User: The target is the bacterial CRISPR-associated endoribonuclease Cas2.

Target sequence: MFVLVCFDIVDDKDRRQAVKIIEDYGYRVQKSVFECSGISEEQYLKMKTRLEGCIDNIFDTVRYYRMCKNCIQKMEYSGIGNPPLIKAFRIV

Starting nanobody, numbered sequentially along the chain: QVQLQESGGGLVQAGGSLRLSCAASGNTSNIGAMGWYRQAPGKEREFVAGIIGTITDFADSVKGRFTISRDNAKNTVYLQMNSLKPEDTAVYYCAAKDAITGDMYWGQGTQVTVSS

Backbone model:
């Protein structure tokens, strides 16, 4: 599956831990935005459980957008950077 | 604009109790979450406790020892700290979050010192 993960985390320590967790499943595409492609349902649930362990439920938030392949293929971007990485799945 | 003012910090012996207060003033109509963070010398700031509506959350290190409450009419949040340990020694910062913009507001901090 493909999951776009976005967060708003107050503490720098918790934010760094969240980044390390999410990077086991995907790639950072903006400061607080990650693209997790080619992950299983089990990997997705494990990532969510690990993230819930490092955020508070009052000030911190994490959003998970599960996206279909056709929607991802239509993704566009603006700016000077590299194009968004679009993959059908991760081989690793 | 929101201003936060903490009070109730001080020196206390281990096993003792303190009650912190934080009053919000200014444009408070959109304040959703309120709570407390702390920073010990040489350490990074960490979450302690928070409240939004009737929902509360606590850092694992303070669960069962601290309680949090809010008086919405006074825009004031309270942290009751019981069974204090030397490890609770820190500057305690009040925090509030605008429910519309997500902007965070911080108090200037109040020192809590727990002697052994």
């Amino acid at each position: 599956m493909f999951v776009l993960v976005c967060f708003d985390i107050v503490d720098d320590k918790d934010r760094r831990q969240a980044v390390k967790i999410i990077e086991d499943y995907g790639y950072r595409v903006q400061k607080s935005v990650f693209e997790c492609s080619g992950i299983s349902e089990e990997q997705y649930l494990k990532m969510k459980t690990r993230l819930e362990g490092c955020i508070d439920n009052i000030f911190d938030t994490v959003r998970y957008y599960r996206m279909c392949k056709n929607c991802i293929q239509k993704m566009e971007y603006s700016g000077i950077g590299n194009p968004p990485l679009i993959k059908a799945f991760r081989i690793v | 604009q929101v201003q936060l003012q903490e009070s109730g910090g001080g020196l206390v012996q281990a096993g003792g109790s303190l009650r912190l207060s934080c009053a919000a003033s200014g444009n408070t109509s959109n304040i959703g979450a309120m709570g407390w963070y702390r920073q010990a010398p040489g350490k990074e700031r960490e979450f302690v406790a928070g409240i939004i509506g009737t929902i509360t959350d606590f850092a694992d290190s303070v669960k069962g020892r601290f309680t949090i409450s809010r008086d919405n009419a006074k825009n004031t949040v309270y942290l009751q700290m019981n069974s204090l340990k030397p490890e609770d020694t820190a500057v305690y910062y009040c925090a509030a979050k605008d429910a519309i913009t997500g902007d965070m507001y911080w108090g200037q901090g109040t020192q809590v010192t727990v002697s052994s």

Model: Everything said here about binding comes from computed structures and predicted outcomes, not from measurements.

User: The first trial changes K to W at position 97, in the binder's CDR3. What happens?

Model: The substitution is predicted to be strongly deleterious. In the starting design, K97 forms a salt bridge with target D8, hydrogen-bonds to the backbone of target F59 and rests against that residue. With tryptophan, no reliable binding arrangement emerges. A rigid, uncharged ring system probably cannot replace a flexible chain with a positive tip. The starting design remains the template, the best design so far, on which each trial is built.

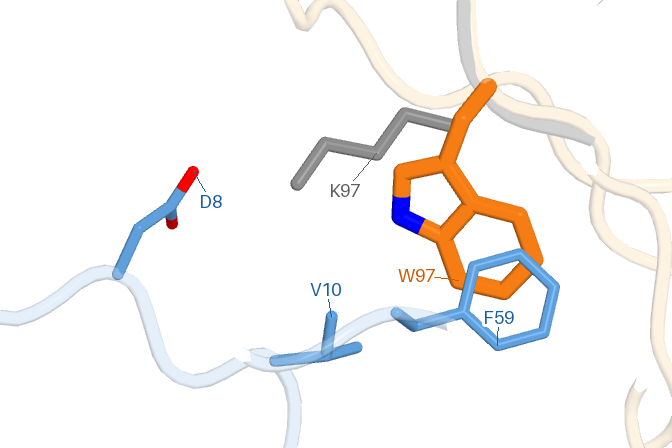
K to W at binder position 97, overlaid on the earlier pose near target D8, V10 and F59, with the old side chain gray, the new one orange and target residues blue. Dashes in these pictures mark polar contacts in a single prediction; the discussion ignores those that don't recur across predictions.

User: What about G to V at position 35, in CDR1?

Model: The prediction is strongly deleterious, so glycine stays. Binder G35 only grazes target F59, and the valine variant cannot be placed on the target with confidence. Glycine's lack of a side chain may be what leaves room for the F59 ring.

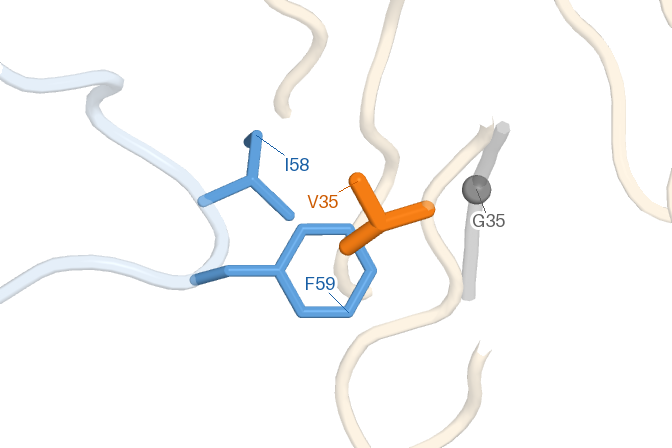
G to V at binder position 35, laid onto the earlier pose beside target I58 and F59.

User: How does I to V at position 51, in CDR2, fare?

Model: It is predicted to be beneficial, and V51 enters the template. Both isoleucine and valine make only marginal contact with target I58. The side chain stays hydrophobic and branched while becoming a carbon smaller, and the contacts do not explain the gain.

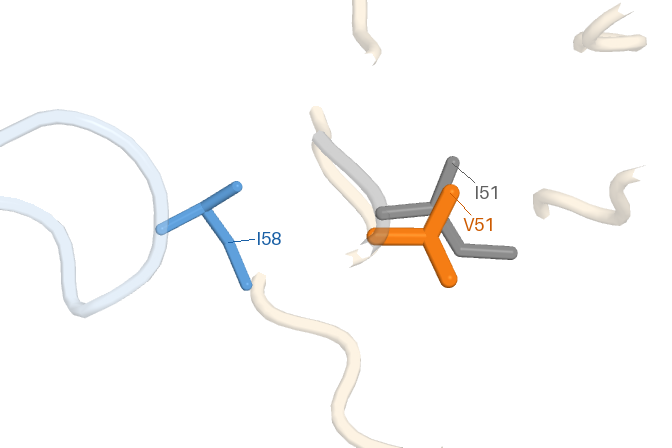
I to V at binder position 51, with target I58.

User: Next is G to D at position 32, in CDR1.

Model: This substitution is predicted to be beneficial, so the template now carries D32 along with V51. Neither glycine nor aspartate keeps a steady contact with the target, and neighboring binder A33 loses its packing against target I58. Aspartate might restrict the loop's shape more than glycine does, but the contacts offer no reason for the improvement.

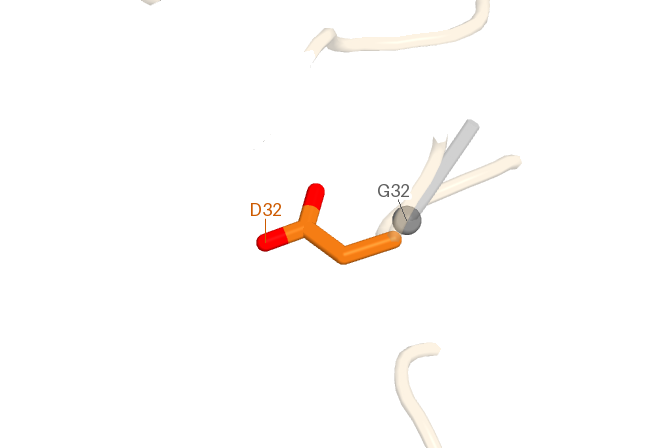
G to D at binder position 32, with no target residue near enough to draw.

User: And S to F at position 29, also in CDR1?

Model: The predicted effect is neutral, and the template keeps serine. Binder position 29 has no lasting contact with the target with either residue. The added aromatic ring apparently finds no surface there to lie against.

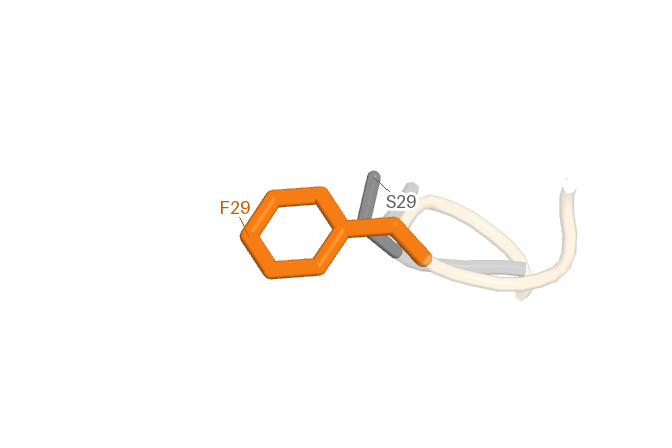
S to F at binder position 29, with no target residue close enough to show.

User: What does I to L at position 55, in CDR2, do?

Model: It is predicted to be neutral. Binder I55 just brushes target I58, whereas leucine, the same size but branched farther from the backbone, packs against it. That closer fit brings no clear gain, so the template retains I55.

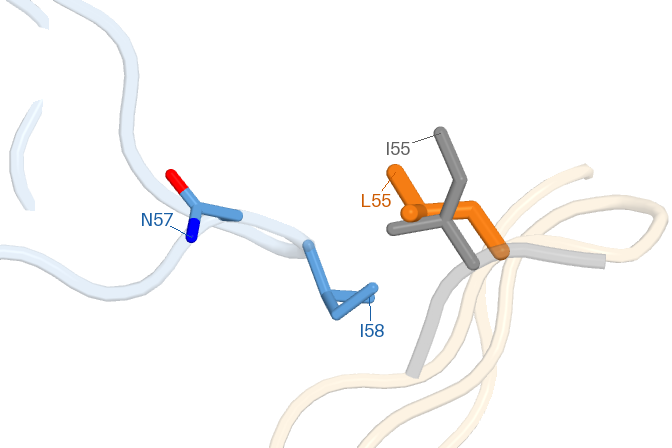
I to L at binder position 55, near target N57 and I58.

User: What follows from G to N at position 35?

Model: Asparagine is predicted to be strongly deleterious, and it is not kept. The light touch of binder G35 on target F59 gives way to a complex with no dependable pose. A polar side chain fares like hydrophobic valine, which suggests that the trouble is size more than polarity.

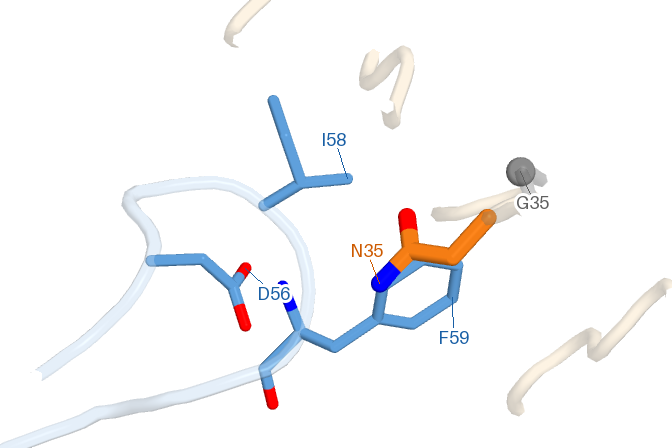
G to N at binder position 35, superimposed on the earlier pose with target D56, I58 and F59.

User: Suppose A changes to I at position 33, in CDR1.

Model: A strongly deleterious effect is predicted, leaving alanine in place. Binder A33 packs against target F59, and isoleucine does too, so the contacts alone do not account for the drop. One possibility is that a methyl group already fills the available space, and a larger, branched side chain strains the fit.

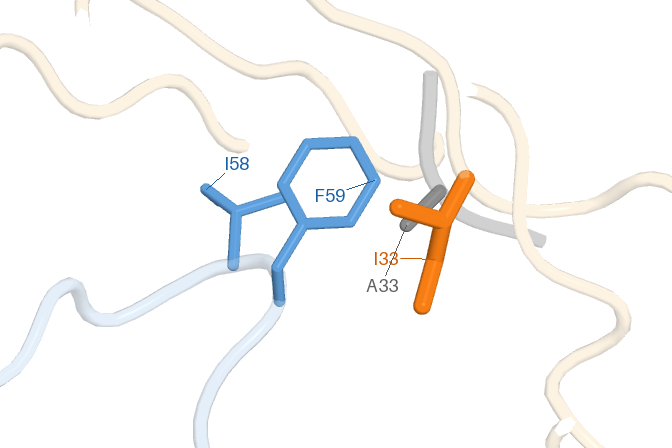
A to I at binder position 33, beside target I58 and F59.

User: How about D to T at position 57, in the binder's CDR2?

Model: This is predicted to be strongly deleterious, and the template keeps aspartate. Binder D57 hydrogen-bonds to both the side chain and the backbone of target N57, and packs against target N57 and I58. Threonine retains only the I58 packing. Elsewhere, binder Y37 gains a hydrogen bond to target D56, while binder K97 loses its salt bridge with target D8. Threonine's hydroxyl seems a poor stand-in for a carboxylate, which reaches farther and accepts hydrogen bonds strongly.

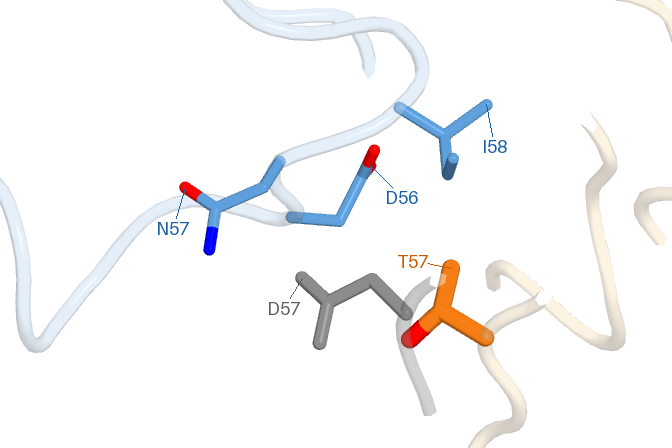
D to T at binder position 57, with target D56, N57 and I58.

User: What is the outcome for G to L at position 50, in CDR2?

Model: Leucine here is predicted to be strongly deleterious, so G50 stays. The binder's glycine lies at the edge of contact with target I58 and F59, and the variant yields no trustworthy pose. Leucine suits those hydrophobic neighbors chemically, but it probably takes up space that they need.

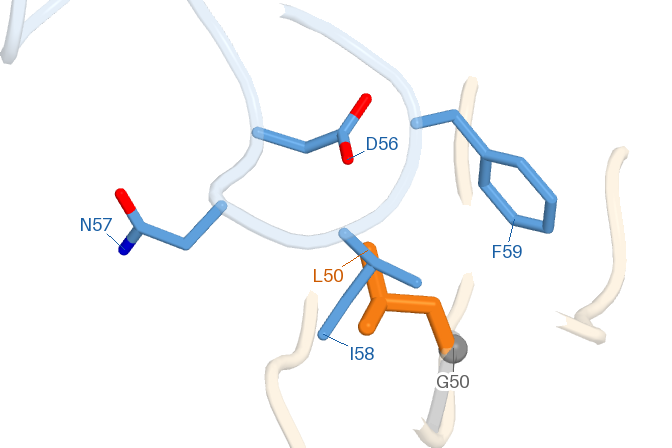
G to L at binder position 50, overlaid on the earlier pose with target D56, N57, I58 and F59.

User: What about V to I at position 51, restoring the original residue?

Model: The reversal is predicted to be neutral, and V51 remains. Either residue only skims target I58. Valine's earlier advantage does not reappear now that the binder carries D32, so the preference may be weak or depend on the surrounding sequence.

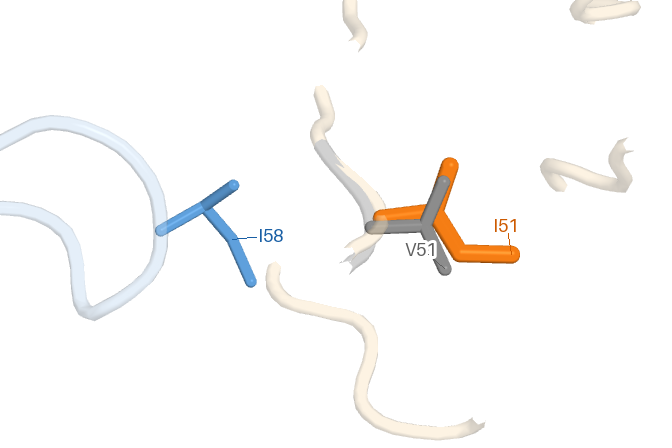
V to I at binder position 51, next to target I58.

User: How does G to W at position 35 turn out?

Model: It is predicted to be strongly deleterious, and the template is unchanged. Where binder G35 lightly meets target F59, tryptophan leaves no credible docked structure. Aromatic rings can stack well, but the largest side chain is unlikely to fit where valine and asparagine apparently do not.

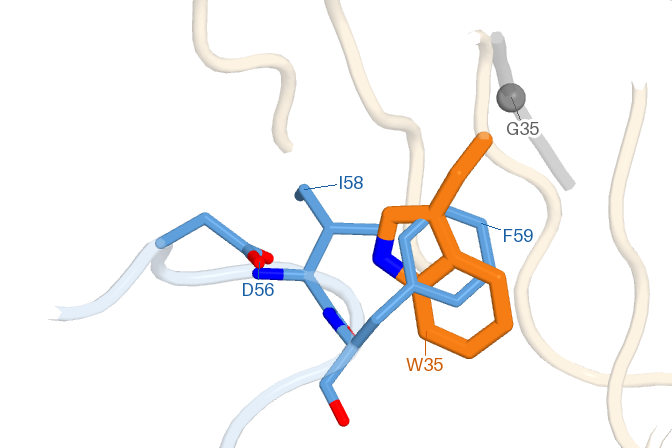
G to W at binder position 35, placed on the earlier pose near target D56, I58 and F59.

User: Next comes M to H at position 104, in CDR3.

Model: The predictions mark this as strongly deleterious, so methionine stays. Binder M104 packs against target V10 and F59, while histidine reaches only V10. Binder K97 also loses both its salt bridge with target D8 and its hydrogen bond to the F59 backbone. A rigid, polar ring may fit this hydrophobic spot less well than a pliable methionine, unsettling the lysine as a result.

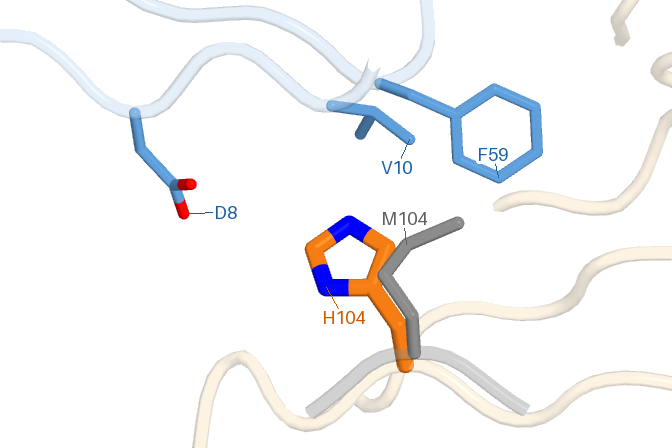
M to H at binder position 104, with target D8, V10 and F59.

User: And M to Q at position 34, in CDR1?

Model: Glutamine is predicted to be neutral, and the template keeps M34. Both residues make only glancing contact with target I58 and F59. This side chain usually points into a nanobody's core, which may be why a polar replacement of similar length changes little at the interface.

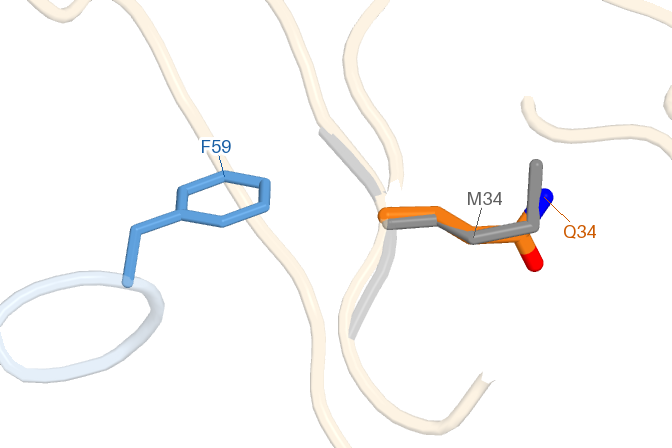
M to Q at binder position 34, near target F59.

User: What happens with G to A at position 35?

Model: Alanine is predicted to be strongly deleterious, and glycine is retained. The faint contact of binder G35 with target F59 is again replaced by an uncertain pose. Since even a methyl group is not tolerated, the likely requirement is to have no side chain at all, either for room beside F59 or for a backbone shape that glycine allows.

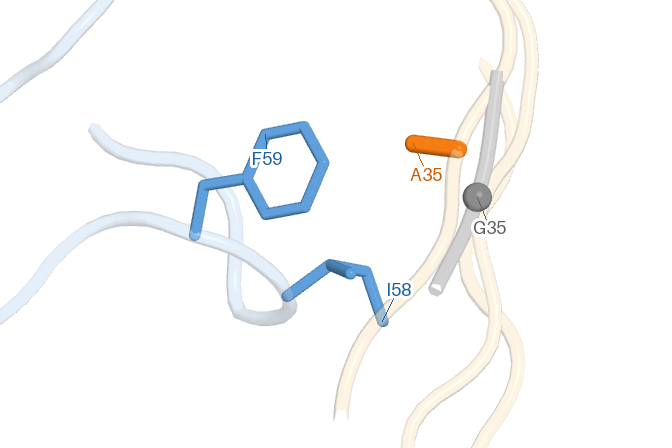
G to A at binder position 35, with target I58 and F59.

User: How does M to Y at position 104 compare with the template?

Model: It is predicted to be strongly deleterious, so M104 remains. Tyrosine preserves methionine's packing against target V10 and F59, adds packing against target D8, and hydrogen-bonds to D8 and the F59 backbone. These richer contacts do not explain the result. Tyrosine may compete with binder K97, which uses the same polar partners. Together with histidine, it suggests that this site prefers a flexible, nonpolar chain to a ring bearing polar groups.

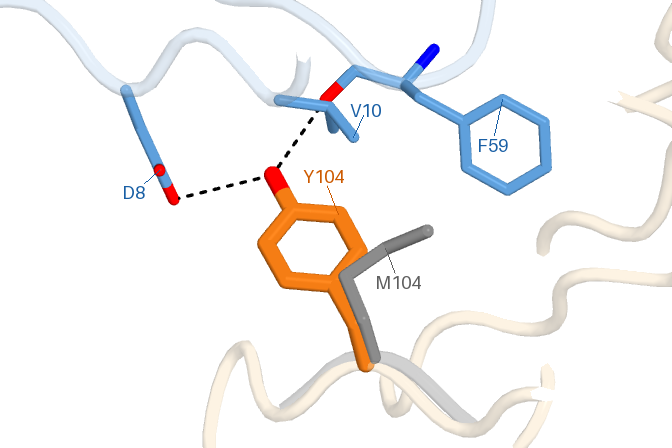
M to Y at binder position 104, among target D8, V10 and F59.

User: What about G to L at position 102, in CDR3?

Model: The substitution is predicted to be beneficial, and L102 joins D32 and V51 in the template. Neither glycine nor leucine touches the target consistently, so the contacts leave the gain unexplained. Replacing glycine could steady the loop that presents binder K97 and M104, though that is only an inference.

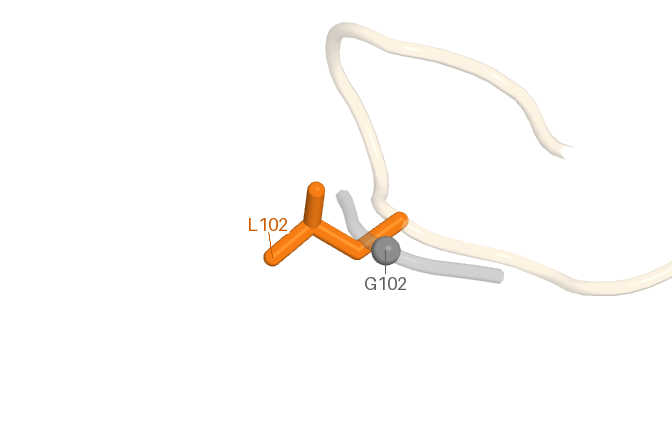
G to L at binder position 102, with no target residue within drawing range.

User: And D to I at the binder's position 57?

Model: This change is predicted to be strongly deleterious, and D57 stays. Isoleucine still packs against target I58 but gives up aspartate's hydrogen bonds and packing with target N57. Binder Y37 gains a hydrogen bond to target D56, and binder E44 no longer sits close to the like-charged target D12, yet these changes do not compensate. Threonine and isoleucine both lose hold of target N57, which points to that interaction as the reason aspartate is favored.

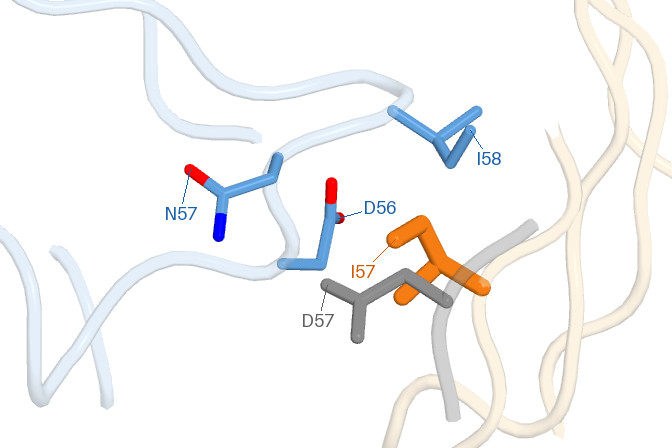
D to I at binder position 57, alongside target D56, N57 and I58.

User: Which design is best overall?

Model: It is the template carrying G to D at position 32, I to V at position 51 and G to L at position 102. It is predicted to be far better than the starting design, and its interface is modelled with confidence.

Final sequence: QVQLQESGGGLVQAGGSLRLSCAASGNTSNIDAMGWYRQAPGKEREFVAGVIGTITDFADSVKGRFTISRDNAKNTVYLQMNSLKPEDTAVYYCAAKDAITLDMYWGQGTQVTVSS

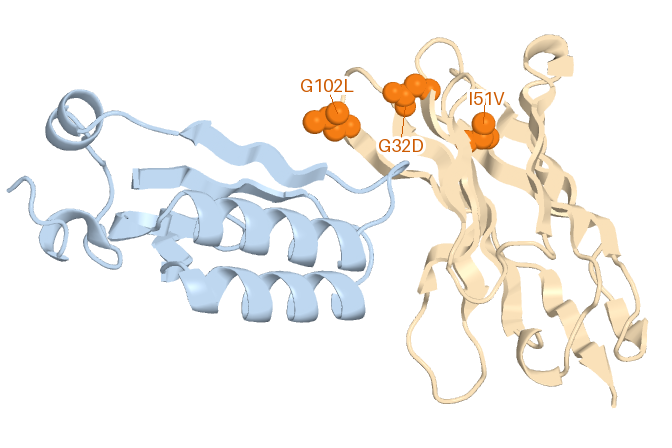
The whole final complex, with the target pale blue, the binder pale orange and the side chains that differ from the start as orange spheres.

User: What does this target want from a binder?

Model: The predictions favor a snug hydrophobic fit around the target's loop residues V10, I58 and F59. Binder A33, Y37, F47, A95, K97 and M104 surround F59, while Y37, M104 and W106 cover V10, and I52 and D57 meet I58.

Polar contacts complete the site. The predictions favor a long, positive side chain at binder position 97, for target D8 and the F59 backbone, and aspartate at binder position 57, for target N57. In the framework, binder R45 forms a salt bridge with target D11 and a hydrogen bond to the V10 backbone, binder F47 makes a backbone hydrogen bond to D11 and packs against target D56, and binder E44 pairs with target R16. These framework residues are not varied in the trials, so their importance is inferred from contacts alone.

The predicted gains come from binder positions 32, 51 and 102, which have little or no contact with the target. At the interface itself, the predictions favor glycine at binder positions 35 and 50, a small alanine at 33 and a flexible methionine at 104. They argue against adding bulk beside target F59, placing polar rings at binder position 104, or giving up the hydrogen bonds and charge pairing of binder D57 and K97.